Tuning a minibinder against a Roseivirga LuxR family regulator

The target is a LuxR family transcriptional regulator from Roseivirga: METSKGLKIFIVEDELIIAESLKLILKSLGYLCVGTTNSILMAESVIQGGEVDLIILDINLNGKNEGIELGKLCHKKKQSFLYITSYSDRDTVIAAKETKPGGYLNKPFTPQDIMIGIEMATINHSEEDSQLLERAVSHLNLSDREMEVLKCFNSRLLTIEIANELSISTNTVKYHLKNLYSKFDVVSRADFLEKLQTMTKEA

The starting design is a 71-residue minibinder: PPKVTKEQQEELKQMYEKAKQWDKEQKGDKKKAIKKFLKAAKELLDNPTDEKKFQNIKMFYDVVKLVLKEN

Modelled complex:
């Protein structure tokens, strides 16, 4: 089962050679490039669809700073993203920072620059989701272990994956899940995931 | 806009000749990347007016070179 290496990355870049460089780097690092575009409309559709884990976004798309508007949409949709840029004036940098990207990368970039940018961007997304979940369920007085199991479950990990992540037995995971089902008053995995989604939306 | 300098044109010629050697040696996805480099480099050699394009092409060459070393 190949979950962590399957990070789905989409590229928004109008320069063909830069897009090809990114695709080659992503493949060499074990990531999955699910597509590229230079179209604002296509990029918006991808962001709205919510099917990608990270967007690499050129600030200076098509010779304009249209990437910042896409970054605003990413922020609104809680889509993890990072910017790449050739050069930006102070006002552009300030506007870009307000969209809360996972990182910035200058052109030209190396494979290491991209790897670090991706790692930083995906770590920050996980932290925000964890904090939101903690806030949403704070009234339930979950134990530390219950919270750890809940975070893994909310990330769609299976029982055996949770056991591996937390270095505990699958029977111990099932025990904690049973207690969580009781505390959340749910009877199925689907009901539980739906309830978590509703609670994090309201928080 | 800055043009491609004489030194940059010579460097581009050397990268182009090296990539032609790589094209004969490599297969699959690596060969596809090399062919894309060769096309872009040839176009710039034929019309060396865009220094920004040279920088992007050089970056792509360096990426291909690193990928080939990690065979």
């Amino acid at each position: 089962m190949e979950t962590s290496k399957g990070l789905k990355i989409f590229i928004v870049e109008d320069e063909l050679i830069i897009a090809e460089s990114l695709k080659l780097i992503l493949k060499s690092l074990g990531y999955l490039c699910v597509g590229t575009t230079n179209s604002i409309l296509m990029a918006e559709s991808v962001i709205q669809g919510g099917e990608v884990d990270l967007i690499i976004l050129d600030i200076n798309l098509n010779g304009k700073n249209e990437g910042i508007e896409l970054g605003k949409l990413c922020h609104k949709k809680k889509q993890s993203f990072l910017y790449i840029t050739s050069y930006s004036d102070r006002d552009t940098v300030i506007a870009a920072k307000e969209t809360k990207p996972g990182g910035y990368l200058n052109k030209p970039f190396t494979p290491q620059d991209i790897m670090i940018g991706i790692e930083m961007a995906t770590i920050n997304h996980s932290e925000e989701d964890s904090q939101l979940l903690e806030r949403a369920v704070s009234h339930l007085n979950l134990s530390d272990r219950e919270m750890e199991v809940l975070k893994c479950f909310n990330s769609r990990l299976l029982t055996i994956e949770i056991a591996n992540e937390l270095s505990i037995s699958t029977n111990t995971v099932k025990y904690h899940l049973k207690n969580l089902y009781s505390k959340f008053d749910v009877v199925s995995r689907a009901d539980f995931l739906e309830k978590l989604q509703t609670m994090t939306k309201e928080a | 806009p800055p043009k491609v300098t004489k030194e940059q044109q010579e460097e581009l010629k050397q990268m182009y000749e090296k990539a032609k050697q790589w094209d004969k040696e490599q297969k699959g996805d690596k060969k596809k990347a090399i062919k894309k480099f060769l096309k872009a480099a040839k176009e710039l050699l034929d019309n060396p007016t865009d220094e920004k394009k040279f920088q992007n092409i050089k970056m792509f060459y360096d990426v291909v070179k690193l990928v080939l070393k990690e065979n």

The site centres on a helical stretch of the target, where nonpolar I17, I18, L24 and I25 lie among E20, S21, K23 and K27. Target P108, F109 and P111 extend the nonpolar surface. The binder meets this site with helices 2 and 3, and helix 2 makes salt bridges from D29 to target K27 and from K36 to target E20.

All structures and binding outcomes here are computed, not measured. Each step changes the incumbent, meaning the best design so far, and every change is in the binder.

1. K36P replaces a helix 2 lysine that pairs with target E20 but sits near the like charge of target K23. The variant comes out behind in the prediction and is dropped. Proline still touches E20, without the salt bridge. It also lacks a backbone NH for hydrogen bonding, so it may disturb the helix.

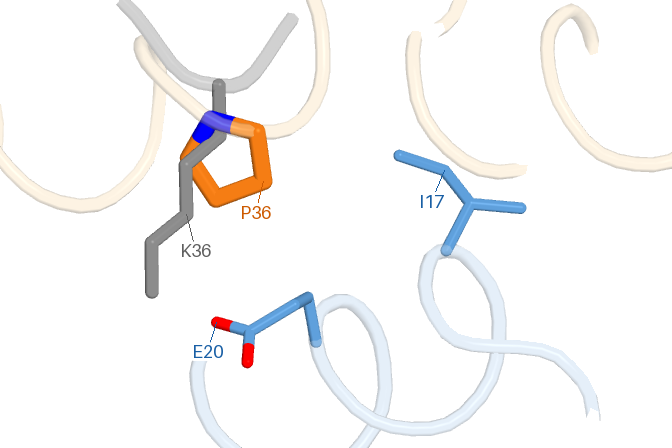
K36P beside target I17 and E20, with the old side chain gray, the new one orange and target residues blue. The close-ups each come from a single predicted structure, whose polar contacts are dashed; some don't hold up in repeat predictions, and the text doesn't count them.

2. A33L enlarges a helix 2 alanine lying against target L24, while M59Y replaces a helix 3 methionine nestled among target I18, P108 and F109. Predicted binding is far weaker, so the starting design stays. No reliable bound arrangement emerges. Either bulkier side chain could crowd a close fit.

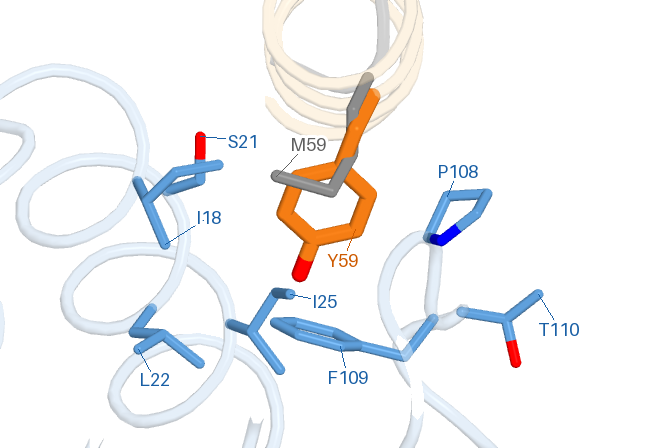
M59Y, with target residues including I18, P108 and F109.

3. F60H and V64F both alter helix 3, where F60 spans target I17, E20, S21 and L24, and V64 only grazes L24. The pair is predicted to bind more weakly and is set aside. Its placement is uncertain. Polar histidine may suit this patch poorly, though the added bulk at 64 could also matter.

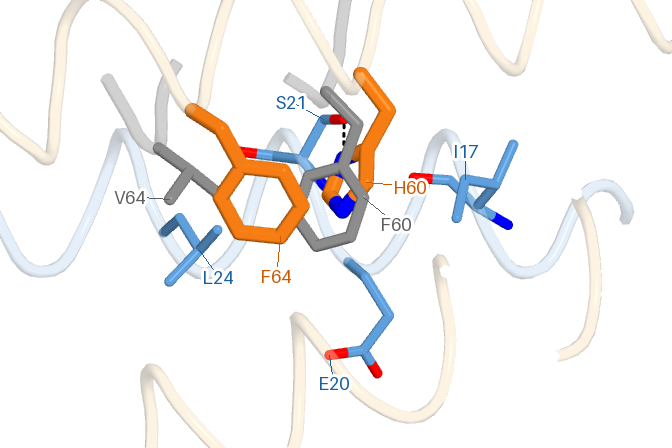
F60H and V64F near target I17, E20, S21 and L24.

4. L66F puts an aromatic ring in place of a helix 3 leucine that rests on target P111. It comes out far ahead in the prediction and becomes the incumbent. F66 has the same partner, so the contacts alone do not explain the gain. Aromatic faces often stack well against proline rings, which may be happening here.

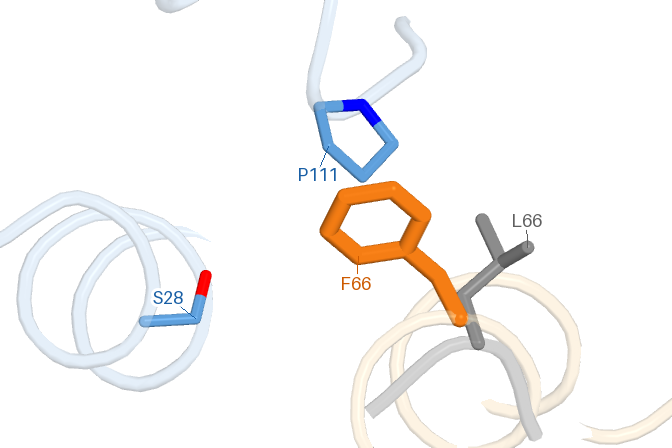
L66F beside target S28 and P111.

5. V63A trims a helix 3 valine touching target S21, L24 and I25, and F66V removes the ring from target P111. This is expected to be a much weaker binder, and the incumbent stands. The variant cannot be placed reliably. Shrinking both side chains probably leaves too little nonpolar surface against the target.

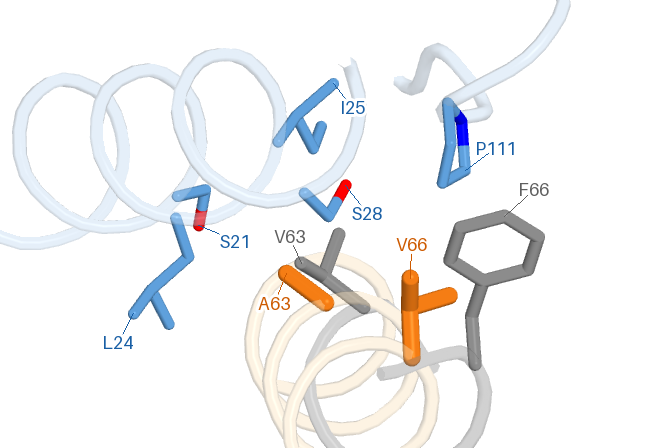
V63A and F66V, with target residues including L24, I25 and P111.

6. K52G, N56I and F66Y all fall in helix 3. K52 has no lasting target contact, N56 meets target I18, and F66 meets target P111. Predicted binding is much weaker, and none is kept. The bound geometry is unresolved. Glycine could loosen the helix, isoleucine could fit badly, or the tyrosine hydroxyl could be costly to bury.

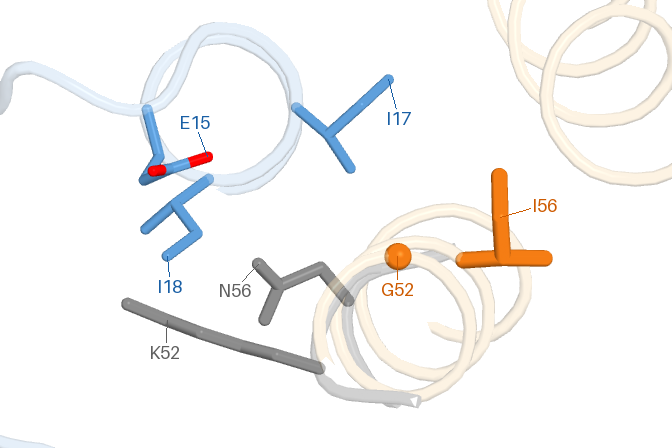
N56I and K52G, laid onto the earlier design's pose, near target E15, I17 and I18.

7. A33L, F60Y and V67L enlarge residues of helices 2 and 3 that all touch target L24, with F60 also reaching target I17, E20 and S21. The variant falls far behind in the prediction and is discarded. It has no dependable placement. Crowding around L24 is plausible, and A33L also featured in step 2, but no change is isolated.

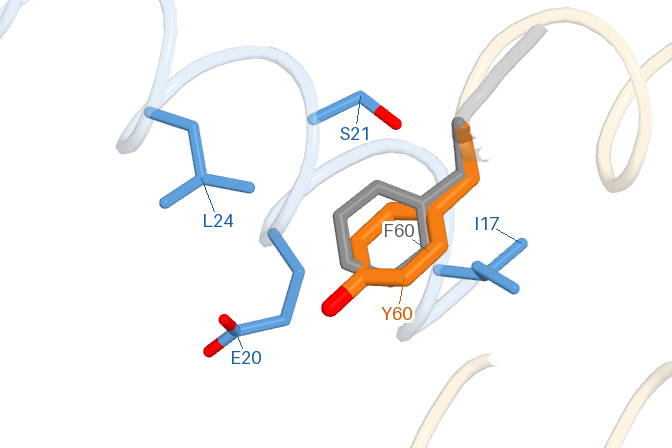
F60Y among target I17, E20, S21 and L24.

8. T49K changes a loop residue with no regular target partner, N56Y replaces the asparagine on target I18, and F66L restores leucine at target P111. Predicted binding is about the same, so the incumbent remains. Y56 reaches target E15 and K107 as well as I18, and binder K53 gains a salt bridge to E15. L66 stays on P111 and K49 finds no partner. Given step 4, tyrosine may be offsetting the loss of F66.

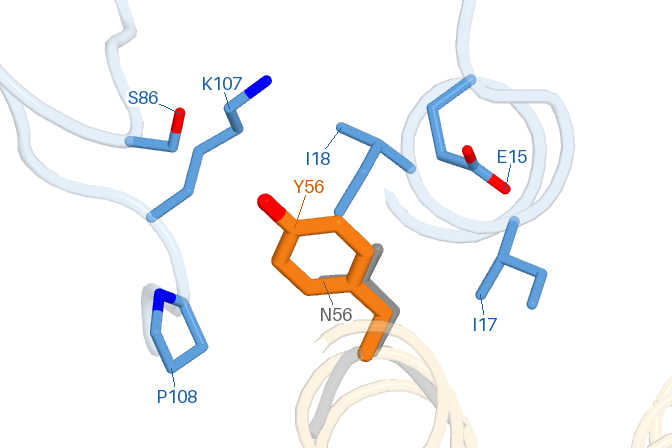
N56Y near target E15, I18 and K107, with the old binder laid onto the new pose.

9. F60S puts a small polar residue where the ring covers target I17, E20, S21 and L24. It is predicted to bind more weakly and is not kept. S60 retains only I17. Binder A33 and A40 lose their target contacts and K36 its salt bridge, while D29 leans on target K27, I57 meets I17, and N56 hydrogen-bonds to target E15. These gains apparently cannot replace the lost nonpolar packing.

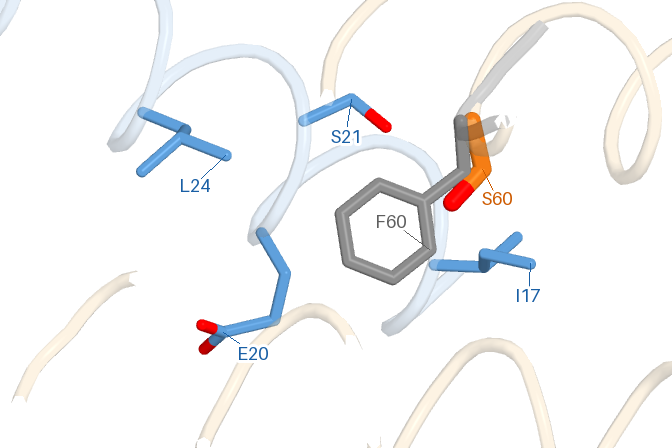
F60S facing target I17, E20, S21 and L24.

10. F60K swaps the same ring, with the same partners, for a positive charge. Predicted binding is far weaker, and the incumbent holds. No trustworthy complex emerges. Although target E20 is nearby, burying a charge between target I17 and L24 probably costs more than any pairing would repay.

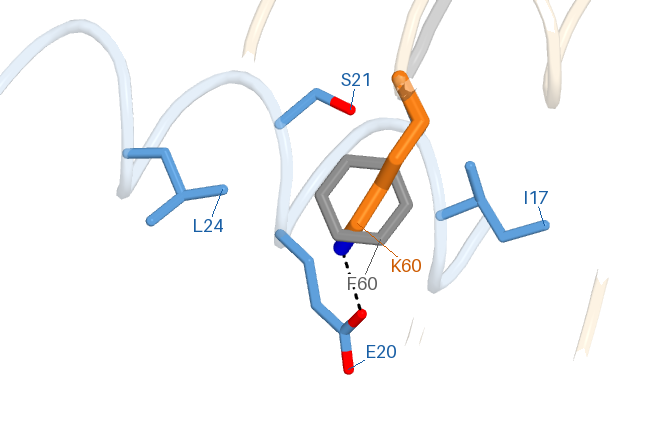
F60K alongside target I17, E20, S21 and L24.

11. N56Y replaces the asparagine on target I18, and F60L the ring stretching from target I17 to L24. The pair is predicted to bind more tightly and joins F66 in the incumbent. Y56 contacts target E15, I17, I18 and K107, while L60 keeps I17 and S21. Binder I57 also meets I17, and F66 reaches target S28. Tyrosine plausibly broadens the interface while leucine keeps position 60 nonpolar, though their shares cannot be separated.

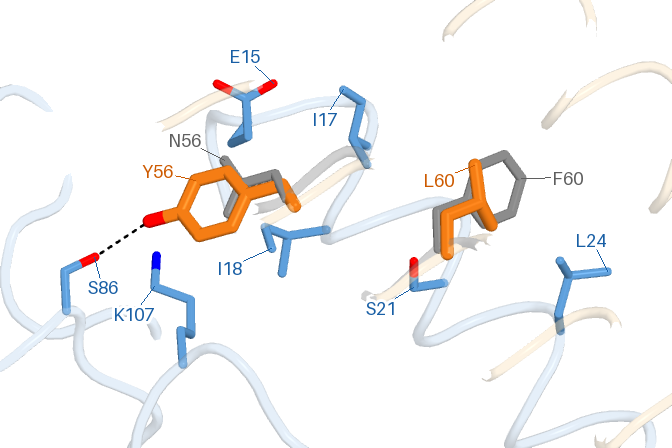
N56Y and F60L, with target residues including E15, I17, I18, S21 and K107.

12. V63A shortens the valine on target L24 and I25, and L68I alters a helix 3 residue with no consistent target contact. The result is expected to be a far weaker binder and is dropped. The binder sits differently, with A63 against target E20 and S21 and I68 still unengaged. Valine may help hold the helix in register.

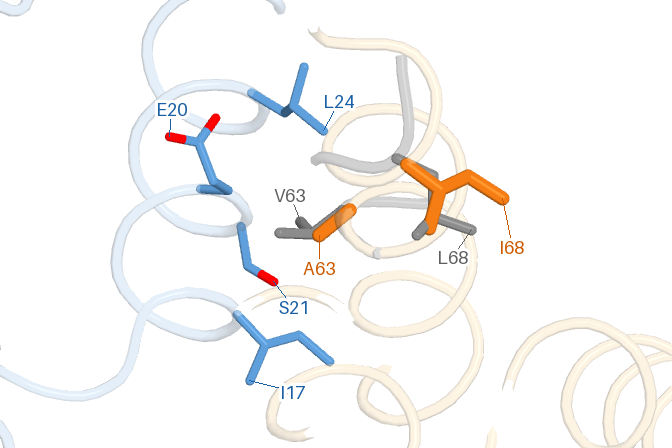
V63A and L68I with target I17, E20, S21 and L24, the old binder laid onto the new pose.

13. V64I slightly enlarges a helix 3 residue that just brushes target L24. The prediction is essentially level, and valine stays. I64 is equally marginal, which suggests little to gain here. Binder A33 picks up target E20 and V63 picks up target P111, while Y56 loses target E15 and I17, and I57 loses I17.

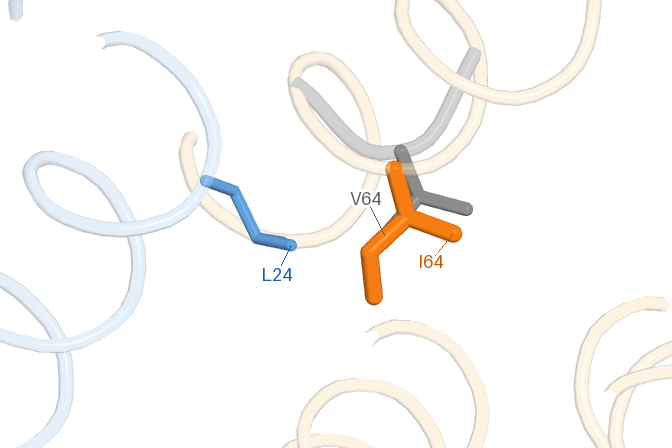
V64I next to target L24.

14. M59K replaces the methionine among target I18, P108 and F109, and E70K reverses a helix 3 charge that skims target S28. The variant comes out far behind in the prediction, leaving the incumbent in place. Its position on the target is unclear. A charge in the nonpolar pocket around 59 is a likely cause, though E70K may contribute.

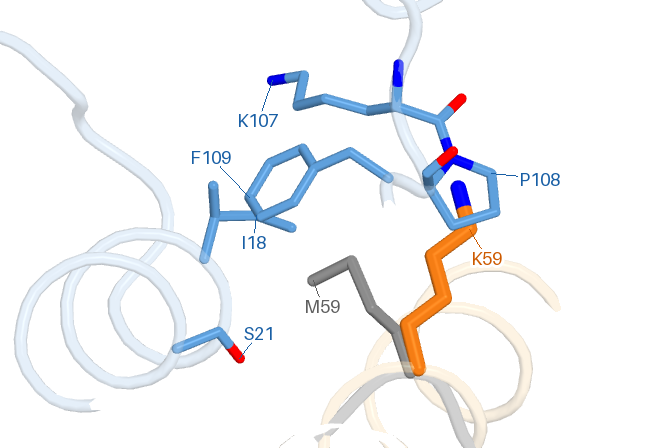
M59K, laid onto the earlier design's pose, near target I18, P108 and F109.

15. E11A removes a helix 1 charge that lies away from the target. Predicted binding hardly moves, and the change is not adopted. A11 has no target partner either. The same Y56 and I57 contacts vanish as in step 13, suggesting that they are loose and contribute little.

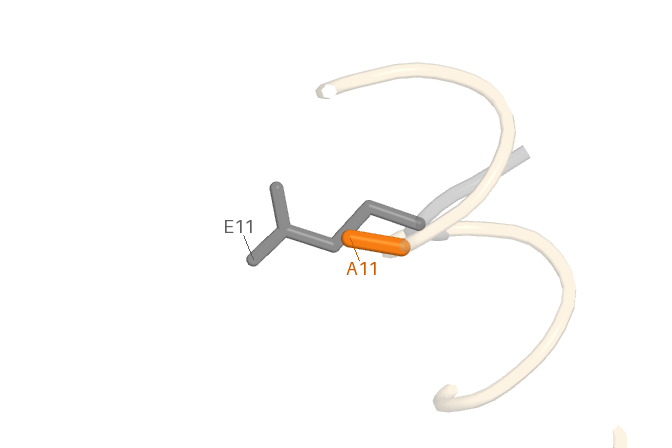
E11A, with no target residue close enough to draw.

16. A19G, K36L and E70N come together. A19 in helix 1 has no stable target contact, K36 forms a salt bridge with target E20, and E70 lies at the edge of target S28. Predicted binding is stronger, and all three enter the incumbent. L36 lies against target L16, I17 and E20, while G19 and N70 hold no target partner. Binder K32 takes over the E20 bridge, near the like charge of target K23. Binder V63 gains target P111, and the loose Y56 and I57 contacts disappear again. Adding nonpolar contact while keeping E20 paired may explain the gain, but K36L is not tested alone.

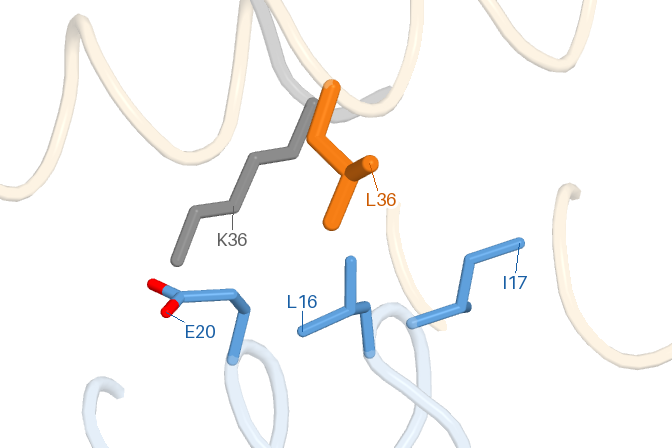
K36L near target L16, I17 and E20, with the old binder laid onto the new pose.

17. K53M changes a helix 3 lysine without a persistent target partner, and V63A trims the valine now touching target S21, L24, I25 and P111. The pair is predicted to bind more weakly and is set aside. M53 only grazes target E15 and I17. A63 loses L24 and P111, although binder F66 gains target L29. Every variant containing V63A falls behind, which implicates that change without isolating it.

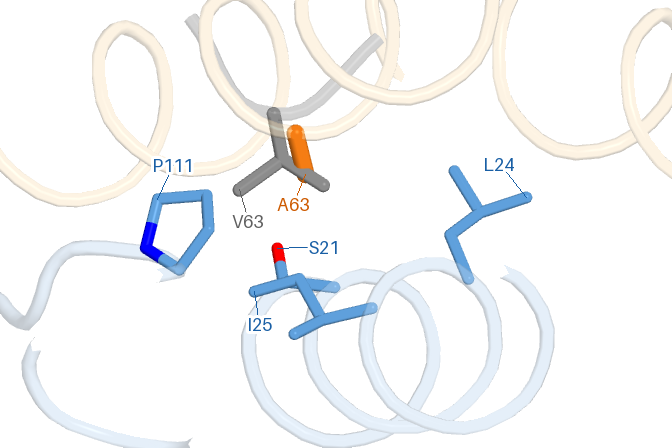
V63A among target S21, L24, I25 and P111.

The best design is the incumbent from step 16, carrying A19G, K36L, N56Y, F60L, L66F and E70N. It is predicted to bind far more tightly than the start, through a confidently modelled interface.

Its sequence is: PPKVTKEQQEELKQMYEKGKQWDKEQKGDKKKAIKLFLKAAKELLDNPTDEKKFQYIKMLYDVVKFVLKNN

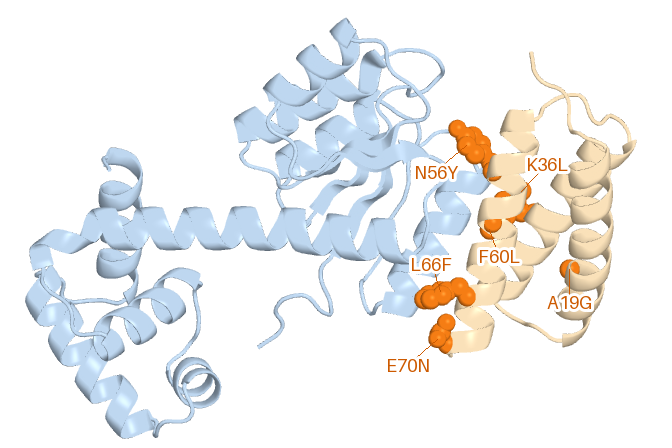
The final complex, with the target pale blue, the binder pale orange and side chains that differ from the start as orange spheres.

Against this target, the predictions favor a largely nonpolar face on binder helix 3. The clearest preference is phenylalanine at 66, against target P111. Alongside it they favor valine at 63 on target L24 and I25, flexible methionine at 59 among target I18, P108 and F109, leucine or phenylalanine at 60 over target I17 and S21, and tyrosine at 56 reaching target I18 and K107. Binder A33 and V67 offer compact side chains to target L24. On helix 2, the favored design sets leucine at 36 against target L16 and I17, with binder D29 and K32 pairing with target K27 and E20, respectively.

The predictions argue directly against proline at binder position 36 and serine or lysine at 60. Less certainly, because the changes come in groups, they discourage charge or a bulky ring at 59, small side chains at 63 or 66, and extra bulk around target L24.